# Refining a nanobody against the chemotaxis protein CheX

The target was CheX, a chemotaxis protein from a Deltaproteobacteria bacterium; the sequence used may represent one domain of it. The site was largely helical, with methionine and leucine side chains lying beside acidic residues.

Target sequence: MRTAVEAKMSTAAELCQNVQDLFGEAVSRALADIFSEMIPLPLGAAGDVEKRPEQFEDGFSALVGFVGDRRGLFGIHCNRELGQQCYQAMLGMDDDGTDEDIRDLVGEVANMLAGGVKAFLLDTGMSIEIAVPQVFSGGRYQVYLPAGGRWNGWVFQVNDAEILVELKLLD

Starting nanobody: DVQLVESGGGLVQPGGSLRLSCAASESSFDLSNIAWYRQGPGEQRELVAVILGGHFRYYADSVKGRFTISRDNAKNMVYLLMSNLRPEDTAVYYCNRLRGEPWGQGTQVTVSS

Here is the predicted structure of the unmutated complex.
């Protein structure tokens, strides 16, 4: 096994200058797979985000913790309209869904994202275990992350809106 | 080529129950995003239920409360438990990835007194 597949992943890992770049690549690949296989909406290229939003409005958020060779959390956030569009596109239906439906979808996208990142990292020799997602939503809310560590954020364009994916790497 | 194979259909009286099974021809095939569809006589194929990962479930209004989609990860199987069956549920049932191709042969469910 460690020949072809491991060599390809090692080459990708060699191009990443630090662990944050490695996670960024993993996130981008995992999210692209989700949108190519489950949510048929065009996913734009990742844009780096330097400053974490202080609050979210009329939206849905999910956090997934992980432990193992590294410890941290992933966050994924979208506004209500985009959540509804993803729900509609995935099912092929003209139905906005309930808030519970959208929370369930966002939670599952977060779980799939974390699972894809886990699989990518395993191929580079890094092992993590992911927790069950926590999902938040509301008209106006904050999502608190643990203090310390290093934060990274990426935005991905979907239609006229953005999905924010964030990483808090604690060690 | 990985194929999804439907089974568990049959003839049942109104009010009865059936459990349909969806299996992949290869045990390593990921069944995390599976949908059940059905096609009645002279009708278009319609989405019946979706299981996406661990938490997301969708059911068409016509079957909500009567059908349950589930997955057994150890057996790598997806099921559709159909309860309180009605003649309107008569159809060929197919499992597939959402918007996936190709379609299997399906499994016939006939609800008739």
């Amino acid at each position: 096994m460690r020949t072809a597949v491991e060599a390809k992943m090692s080459t990708a890992a060699e191009l990443c200058q630090n662990v944050q770049d490695l996670f960024g690549e993993a996130v981008s690949r995992a999210l692209a797979d989700i949108f190519s296989e489950m949510i048929p909406l065009p996913l734009g290229a990742a844009g780096d985000v330097e400053k974490r939003p202080e609050q979210f409005e009329d939206g849905f958020s999910a956090l997934v913790g992980f432990v193992g060779d590294r410890r941290g959390l992933f966050g994924i956030h979208c506004n209500r309209e985009l959540g509804q569009q993803c729900y509609q596109a995935m099912l092929g239906m003209d139905d906005d869904g309930t808030d519970e439906d959208i929370r369930d979808l966002v939670g599952e996208v977060a779980n799939m994202l974390a699972g894809g990142v886990k699989a990518f990292l395993l191929d580079t020799g890094m092992s993590i275990e992911i927790a069950v997602p926590q999902v938040f939503s509301g008209g106006r809310y904050q999502v608190y992350l643990p203090a310390g560590g290093r934060w990274n954020g990426w935005v991905f364009q979907v239609n006229d809106a953005e999905i924010l994916v964030e990483l808090k790497l604690l060690d | 080529d990985v194929q999804l194979v439907e089974s568990g259909g049959g003839l049942v009286q109104p009010g009865g129950s059936l459990r349909l099974s969806c299996a992949a021809s290869e045990s390593s095939f990921d069944l995390s995003n599976i949908a059940w569809y059905r096609q009645g006589p002279g009708e278009q194929r319609e989405l019946v239920a979706v299981i996406l990962g661990g938490h997301f479930r969708y059911y068409a209004d016509s079957v909500k409360g009567r059908f349950t989609i589930s997955r057994d990860n150890a057996k790598n199987m997806v099921y559709l438990l159909m309860s309180n069956l009605r003649p309107e549920d008569t159809a060929v049932y197919y499992c597939n990835r959402l918007r996936g191709e190709p379609w299997g042969q399906g499994t016939q469910v006939t609800v008739s007194s």

All structures and binding outcomes here were computed, and none was measured. Residues are numbered sequentially along each chain, without an antibody numbering scheme.

In the starting model, the nanobody's second complementarity-determining region (CDR2) set L52, F56 and Y58 against the target, while the backbone of G54 and H55 hydrogen-bonded to target E108. In CDR3, R97 formed a salt bridge with target E37, and L98 and R99 met target M90. Each trial changed the current lead, meaning the best nanobody so far.

## The aromatic residues of CDR2

Trial 1 made the change F56L, which was expected to reduce affinity and was dropped. The phenylalanine had lain among target Y87, M90, D104, L105 and E108, whereas the variant could not be placed reliably. Leucine is also hydrophobic, so the size or flat shape of the ring may have mattered.

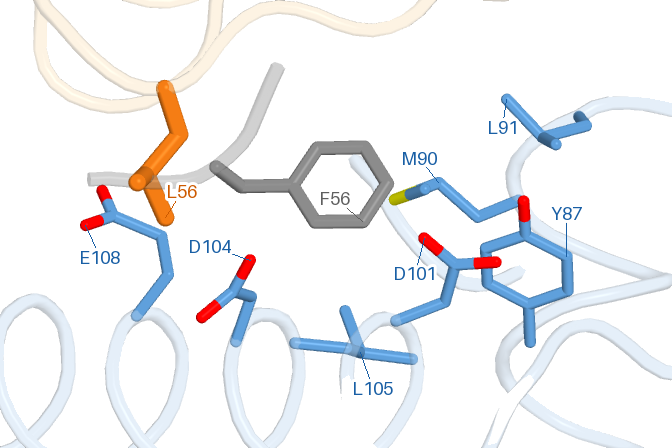
F56L near target Y87, M90 and L105, with the old side chain in gray, the new one in orange and target residues in blue. Dashes in these pictures mark polar contacts in a single prediction; the description keeps to bonds found in a majority of the models.

Y58H, in trial 2, was predicted to reduce affinity and was not kept. Tyrosine had rested against target L91 and M93, and no dependable binding geometry emerged with histidine. A smaller, more polar ring probably suited these nonpolar neighbors less well.

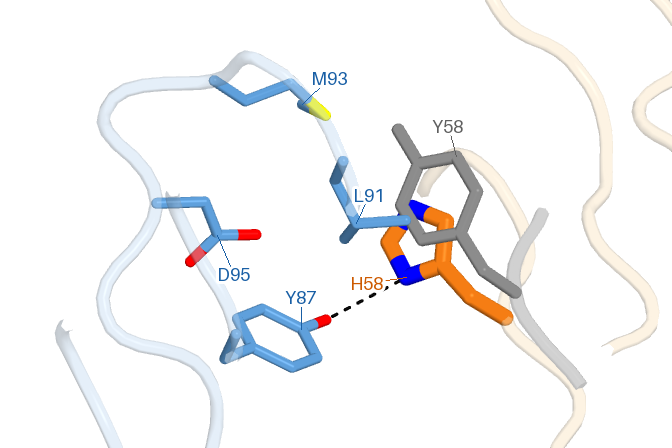
Y58H beside target Y87, L91 and M93.

## CDR3 and the CDR2 turn

Trial 3 introduced L98M and left predicted affinity about the same, so the starting design remained the current lead. Methionine kept leucine's contact with target M90 and also reached M38. However, binder L52 lost contact with target E108, and binder R99 lost its hydrogen bond to the target M38 backbone, perhaps offsetting the gain.

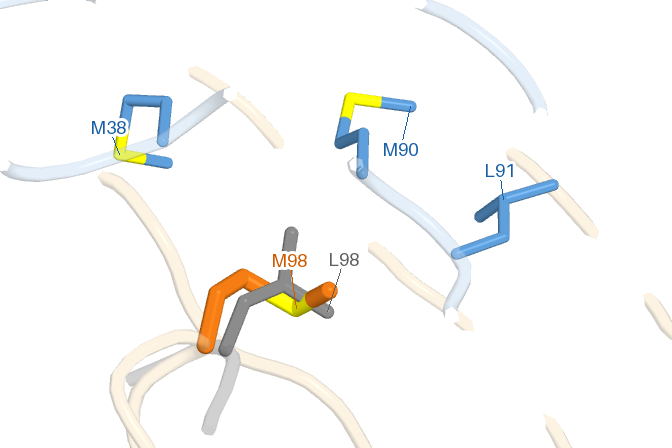
L98M with target M38, M90 and L91.

In trial 4, G54S/R99H was expected to enhance affinity, and the variant became the current lead. Serine preserved the backbone hydrogen bond to target E108. Histidine kept arginine's contact with target P40 and its hydrogen bond to the M90 backbone, but not the bond to M38. Binder F56 also lost contact with target E108. These contacts did not explain the improvement, and neither change was tested alone.

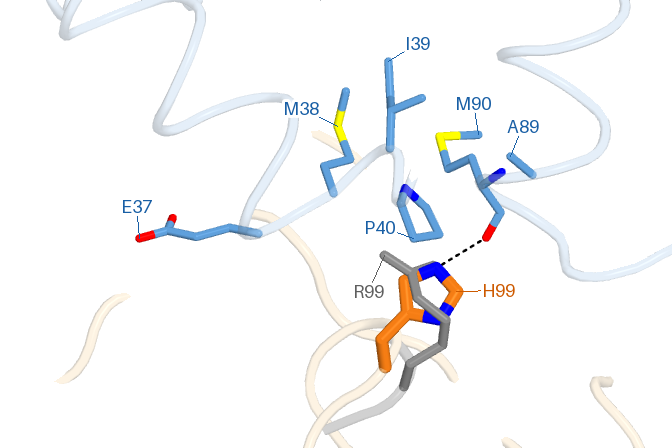
R99H near target M38, P40 and M90.

## The surface around target M90

Trial 5 tested L52F in CDR2, which was expected to reduce affinity sharply and was discarded. In the current lead, leucine touched target M38, M90, E108 and M112. Phenylalanine retained only M38 and M90, suggesting that its shape fitted poorly toward the helix carrying E108 and M112.

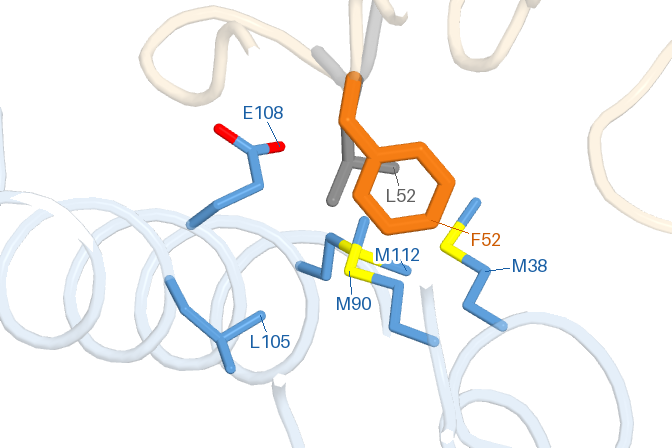
L52F among target M38, M90, E108 and M112.

The CDR3 pair R97K/L98R, in trial 6, lowered predicted affinity and was set aside. R97 had by then only grazed target E37, and lysine found no lasting partner. Arginine at 98 replaced leucine's nonpolar contact with target M90 by hydrogen bonds to the M90 and L91 backbone and contact with L91. Meanwhile, binder H99 lost its own bond to target M90. The neighbors may have competed for that backbone, although the effects of the two changes could not be separated.

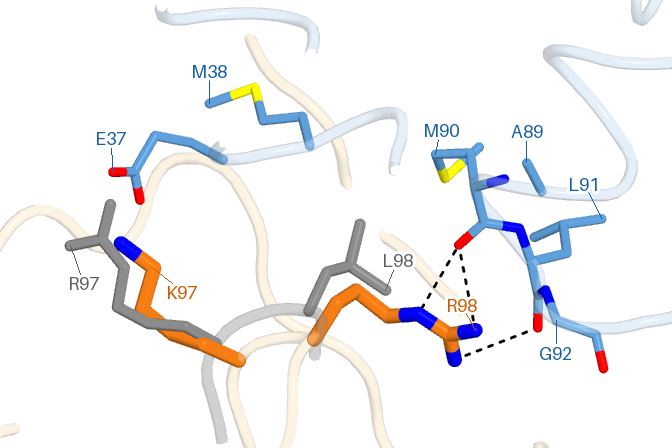
R97K/L98R with target E37, M90 and L91.

Trial 7 combined F56Y/H99M, and a large reduction in affinity was expected, so neither change was kept. The variant had no trustworthy placement on the target. Tyrosine added a hydroxyl to the ring facing target Y87, M90 and L105, while methionine removed the histidine that had bonded to the target M90 backbone. Either could have been costly.

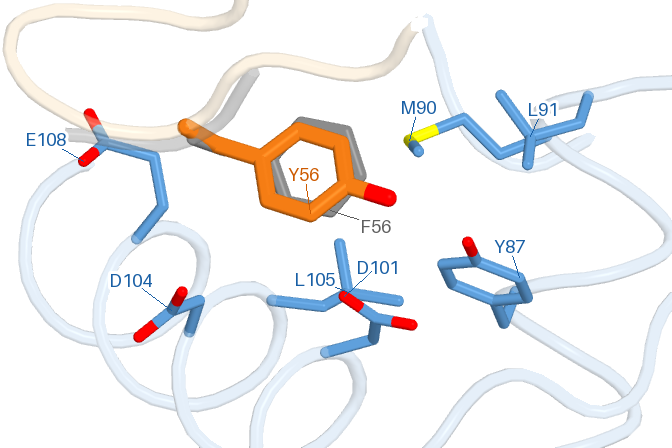
F56Y, with the variant laid onto the earlier design's pose, near target Y87, M90 and L105.

F56Y alone, in trial 8, was also expected to reduce affinity greatly and was rejected. Again the complex could not be modelled with confidence. The hydroxyl was therefore enough to cause a large predicted loss, possibly because the pocket lacked room or a hydrogen-bond partner for it. Together with F56L, this suggested a close fit around phenylalanine.

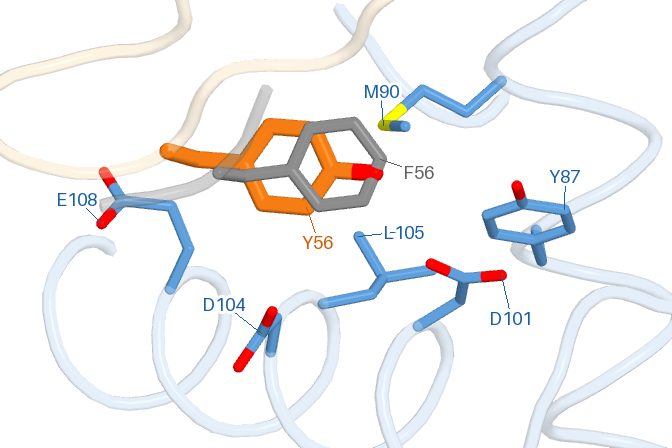
F56Y among target Y87, M90, D104 and L105.

Trial 9 made the change L52W, which was expected to enhance affinity and was carried forward. Tryptophan retained leucine's contacts with target M38, M90, E108 and M112 and added E37. Elsewhere, binder H55 gained target N111 and binder F56 gained target L91, while binder L47 and H99 lost target L91 and P40, respectively. Bulk alone thus could not explain the L52F result; the longer indole ring plausibly spanned a surface that phenylalanine could not.

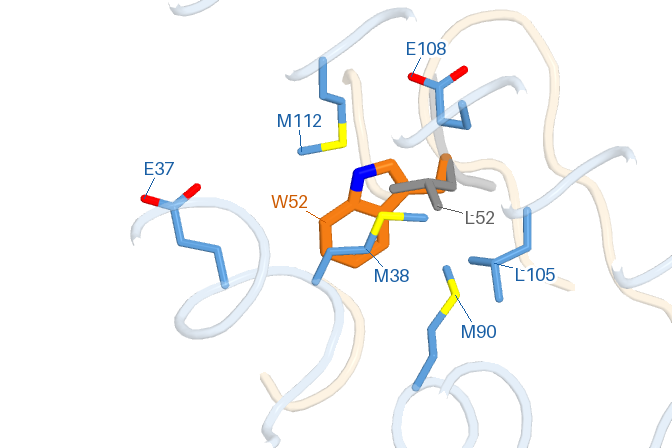
L52W with target E37, M38, M90, E108 and M112.

With L98P in trial 10, predicted affinity fell steeply, and leucine stayed. Proline made only glancing contact with target M90, against which leucine had rested, and new contacts elsewhere did not compensate. Proline also restricts the backbone and lacks an amide hydrogen, so it may have distorted CDR3.

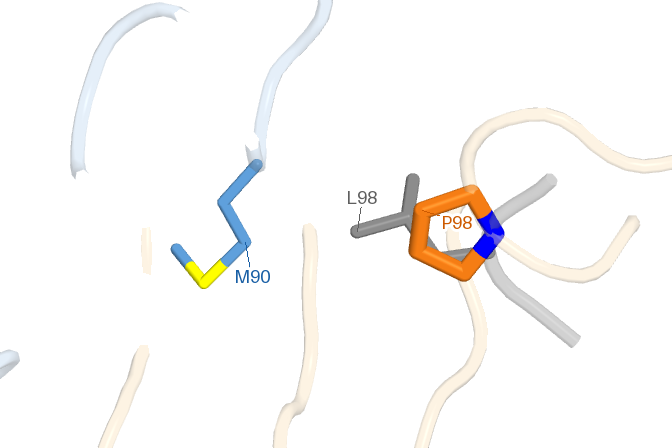
L98P beside target M90.

## CDR2 along the target helices

H55I, in trial 11, was expected to enhance affinity and entered the current lead. Histidine had touched target G107, E108 and N111. Isoleucine kept G107 and E108, including the backbone hydrogen bond to the latter, and exchanged N111 for D104 and P133. Binder S54 now hydrogen-bonded to target N111. The branched side chain may have fitted this surface better while leaving the asparagine available to serine.

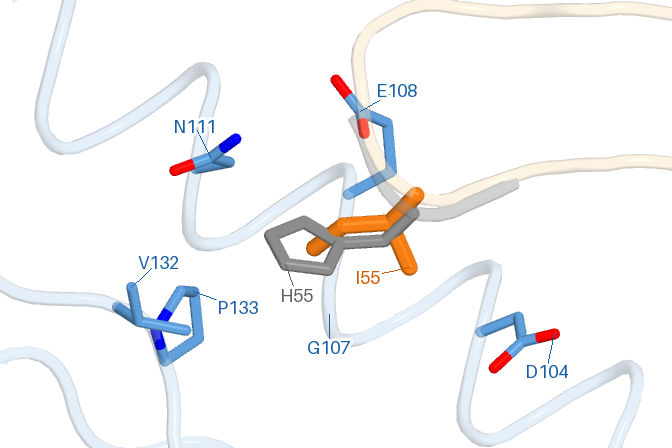
H55I near target D104, G107, E108, N111 and P133.

Trial 12 paired F56Y/Y58Q, which was expected to reduce affinity severely and was dropped. The original rings had covered a patch including target Y87, M90, L91 and M93, but the variant's position was uncertain. Given trial 8, F56Y could have accounted for the loss, leaving the effect of glutamine unknown.

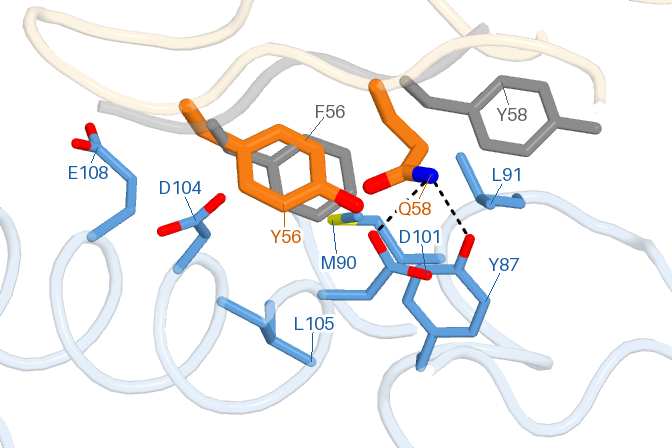
F56Y/Y58Q with target Y87, M90, L91 and L105.

In trial 13, Y58F made little difference to expected affinity, and the current lead was retained. Phenylalanine met target L91 and M93 just as tyrosine had, with some shifting of contacts around binder W52 and F56. Read alongside Y58H, this suggested that the six-membered ring mattered more than its hydroxyl.

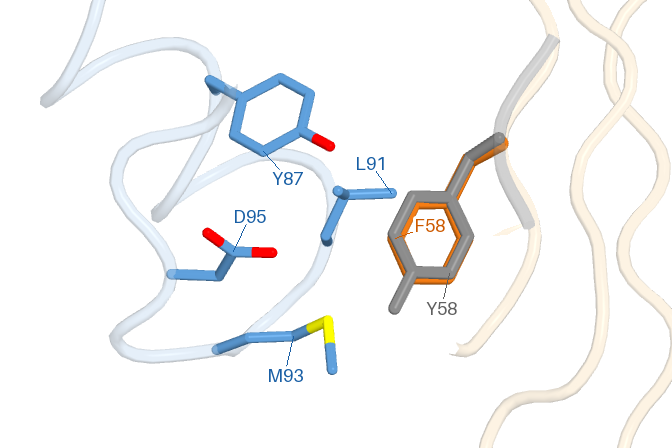
Y58F beside target L91, M93 and D95.

## CDR3 and the flanks of CDR2

Trial 14 applied L98M to the current lead, where it was expected to reduce affinity and was not adopted. Methionine only brushed target M90, loosening the contact leucine had made, although binder H99 regained target P40. The same change had been neutral in trial 3, so its effect apparently depended on the surrounding residues.

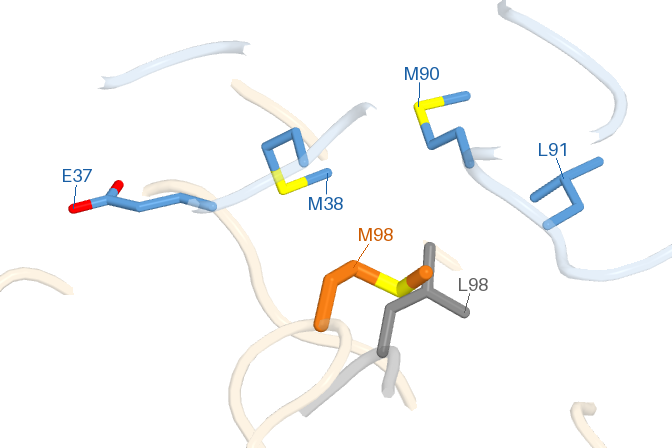
L98M near target E37, M38, M90 and L91.

For Y58F/L98P, in trial 15, a large drop in affinity was predicted, and the pair was discarded. Position 58 still met target L91 and M93, while proline again scarcely reached target M90. Proline was the likely cause, since Y58F alone had been neutral and L98P alone strongly unfavorable.

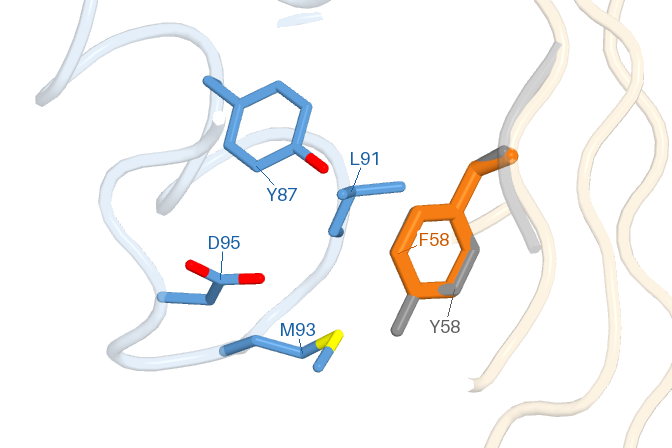
Y58F with target Y87, L91 and M93.

Trial 16 introduced S54T/H99I, which was expected to reduce affinity greatly and was not kept. Threonine preserved the hydrogen bonds to target E108 and N111. Isoleucine lay against target E37, M38 and P40, giving up histidine's contact with L91 and its hydrogen bond to the M90 backbone. Losing that bond was a plausible cause, but neither change was isolated.

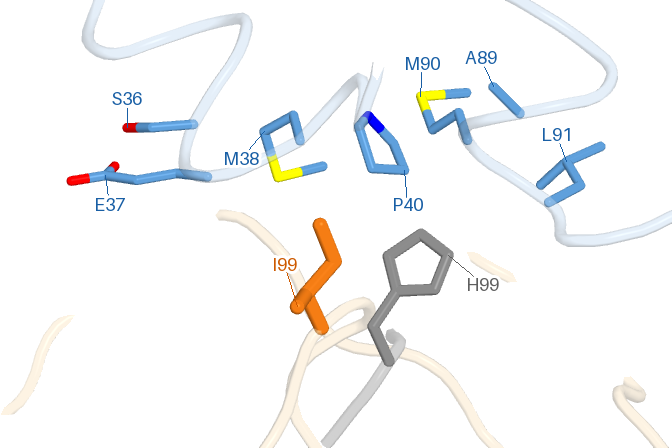
H99I among target E37, M38, P40 and M90.

## The interface as a whole

The best design came from trial 11 and carried L52W/G54S/H55I/R99H. Together these changes were expected to enhance affinity greatly over the start, and the interface was modelled with confidence.

Final nanobody: DVQLVESGGGLVQPGGSLRLSCAASESSFDLSNIAWYRQGPGEQRELVAVIWGSIFRYYADSVKGRFTISRDNAKNMVYLLMSNLRPEDTAVYYCNRLHGEPWGQGTQVTVSS

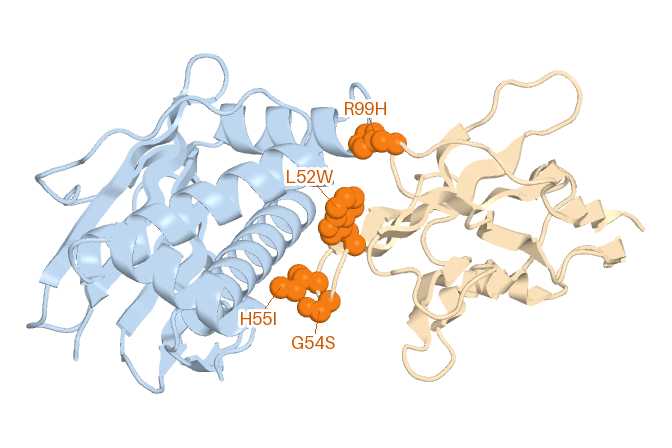
The final complex, with the target in pale blue, the binder in pale orange and side chains that differ from the start as orange spheres.

The predictions favored a hydrophobic CDR2 face supported by hydrogen bonds. Tryptophan at binder position 52 spanned target E37, M38, M90 and E108, and phenylalanine at 56 fitted among target Y87, M90, L91 and L105. At binder position 58, either tyrosine or phenylalanine covered target L91 and M93. In the turn, isoleucine at 55 reached target P133, serine at 54 bonded to target N111, and the backbone of both engaged target E108.

In CDR3, the predictions favored leucine at 98 against target M90 and a hydrogen-bonding side chain at 99 for the M90 backbone, although histidine's advantage there was seen only together with G54S. They argued against phenylalanine at 52, leucine or tyrosine at 56, histidine at 58 and proline at 98, while methionine at 98 was neutral at best. R97K/L98R and nonpolar residues at 99 also fared poorly, but that evidence came only from paired changes.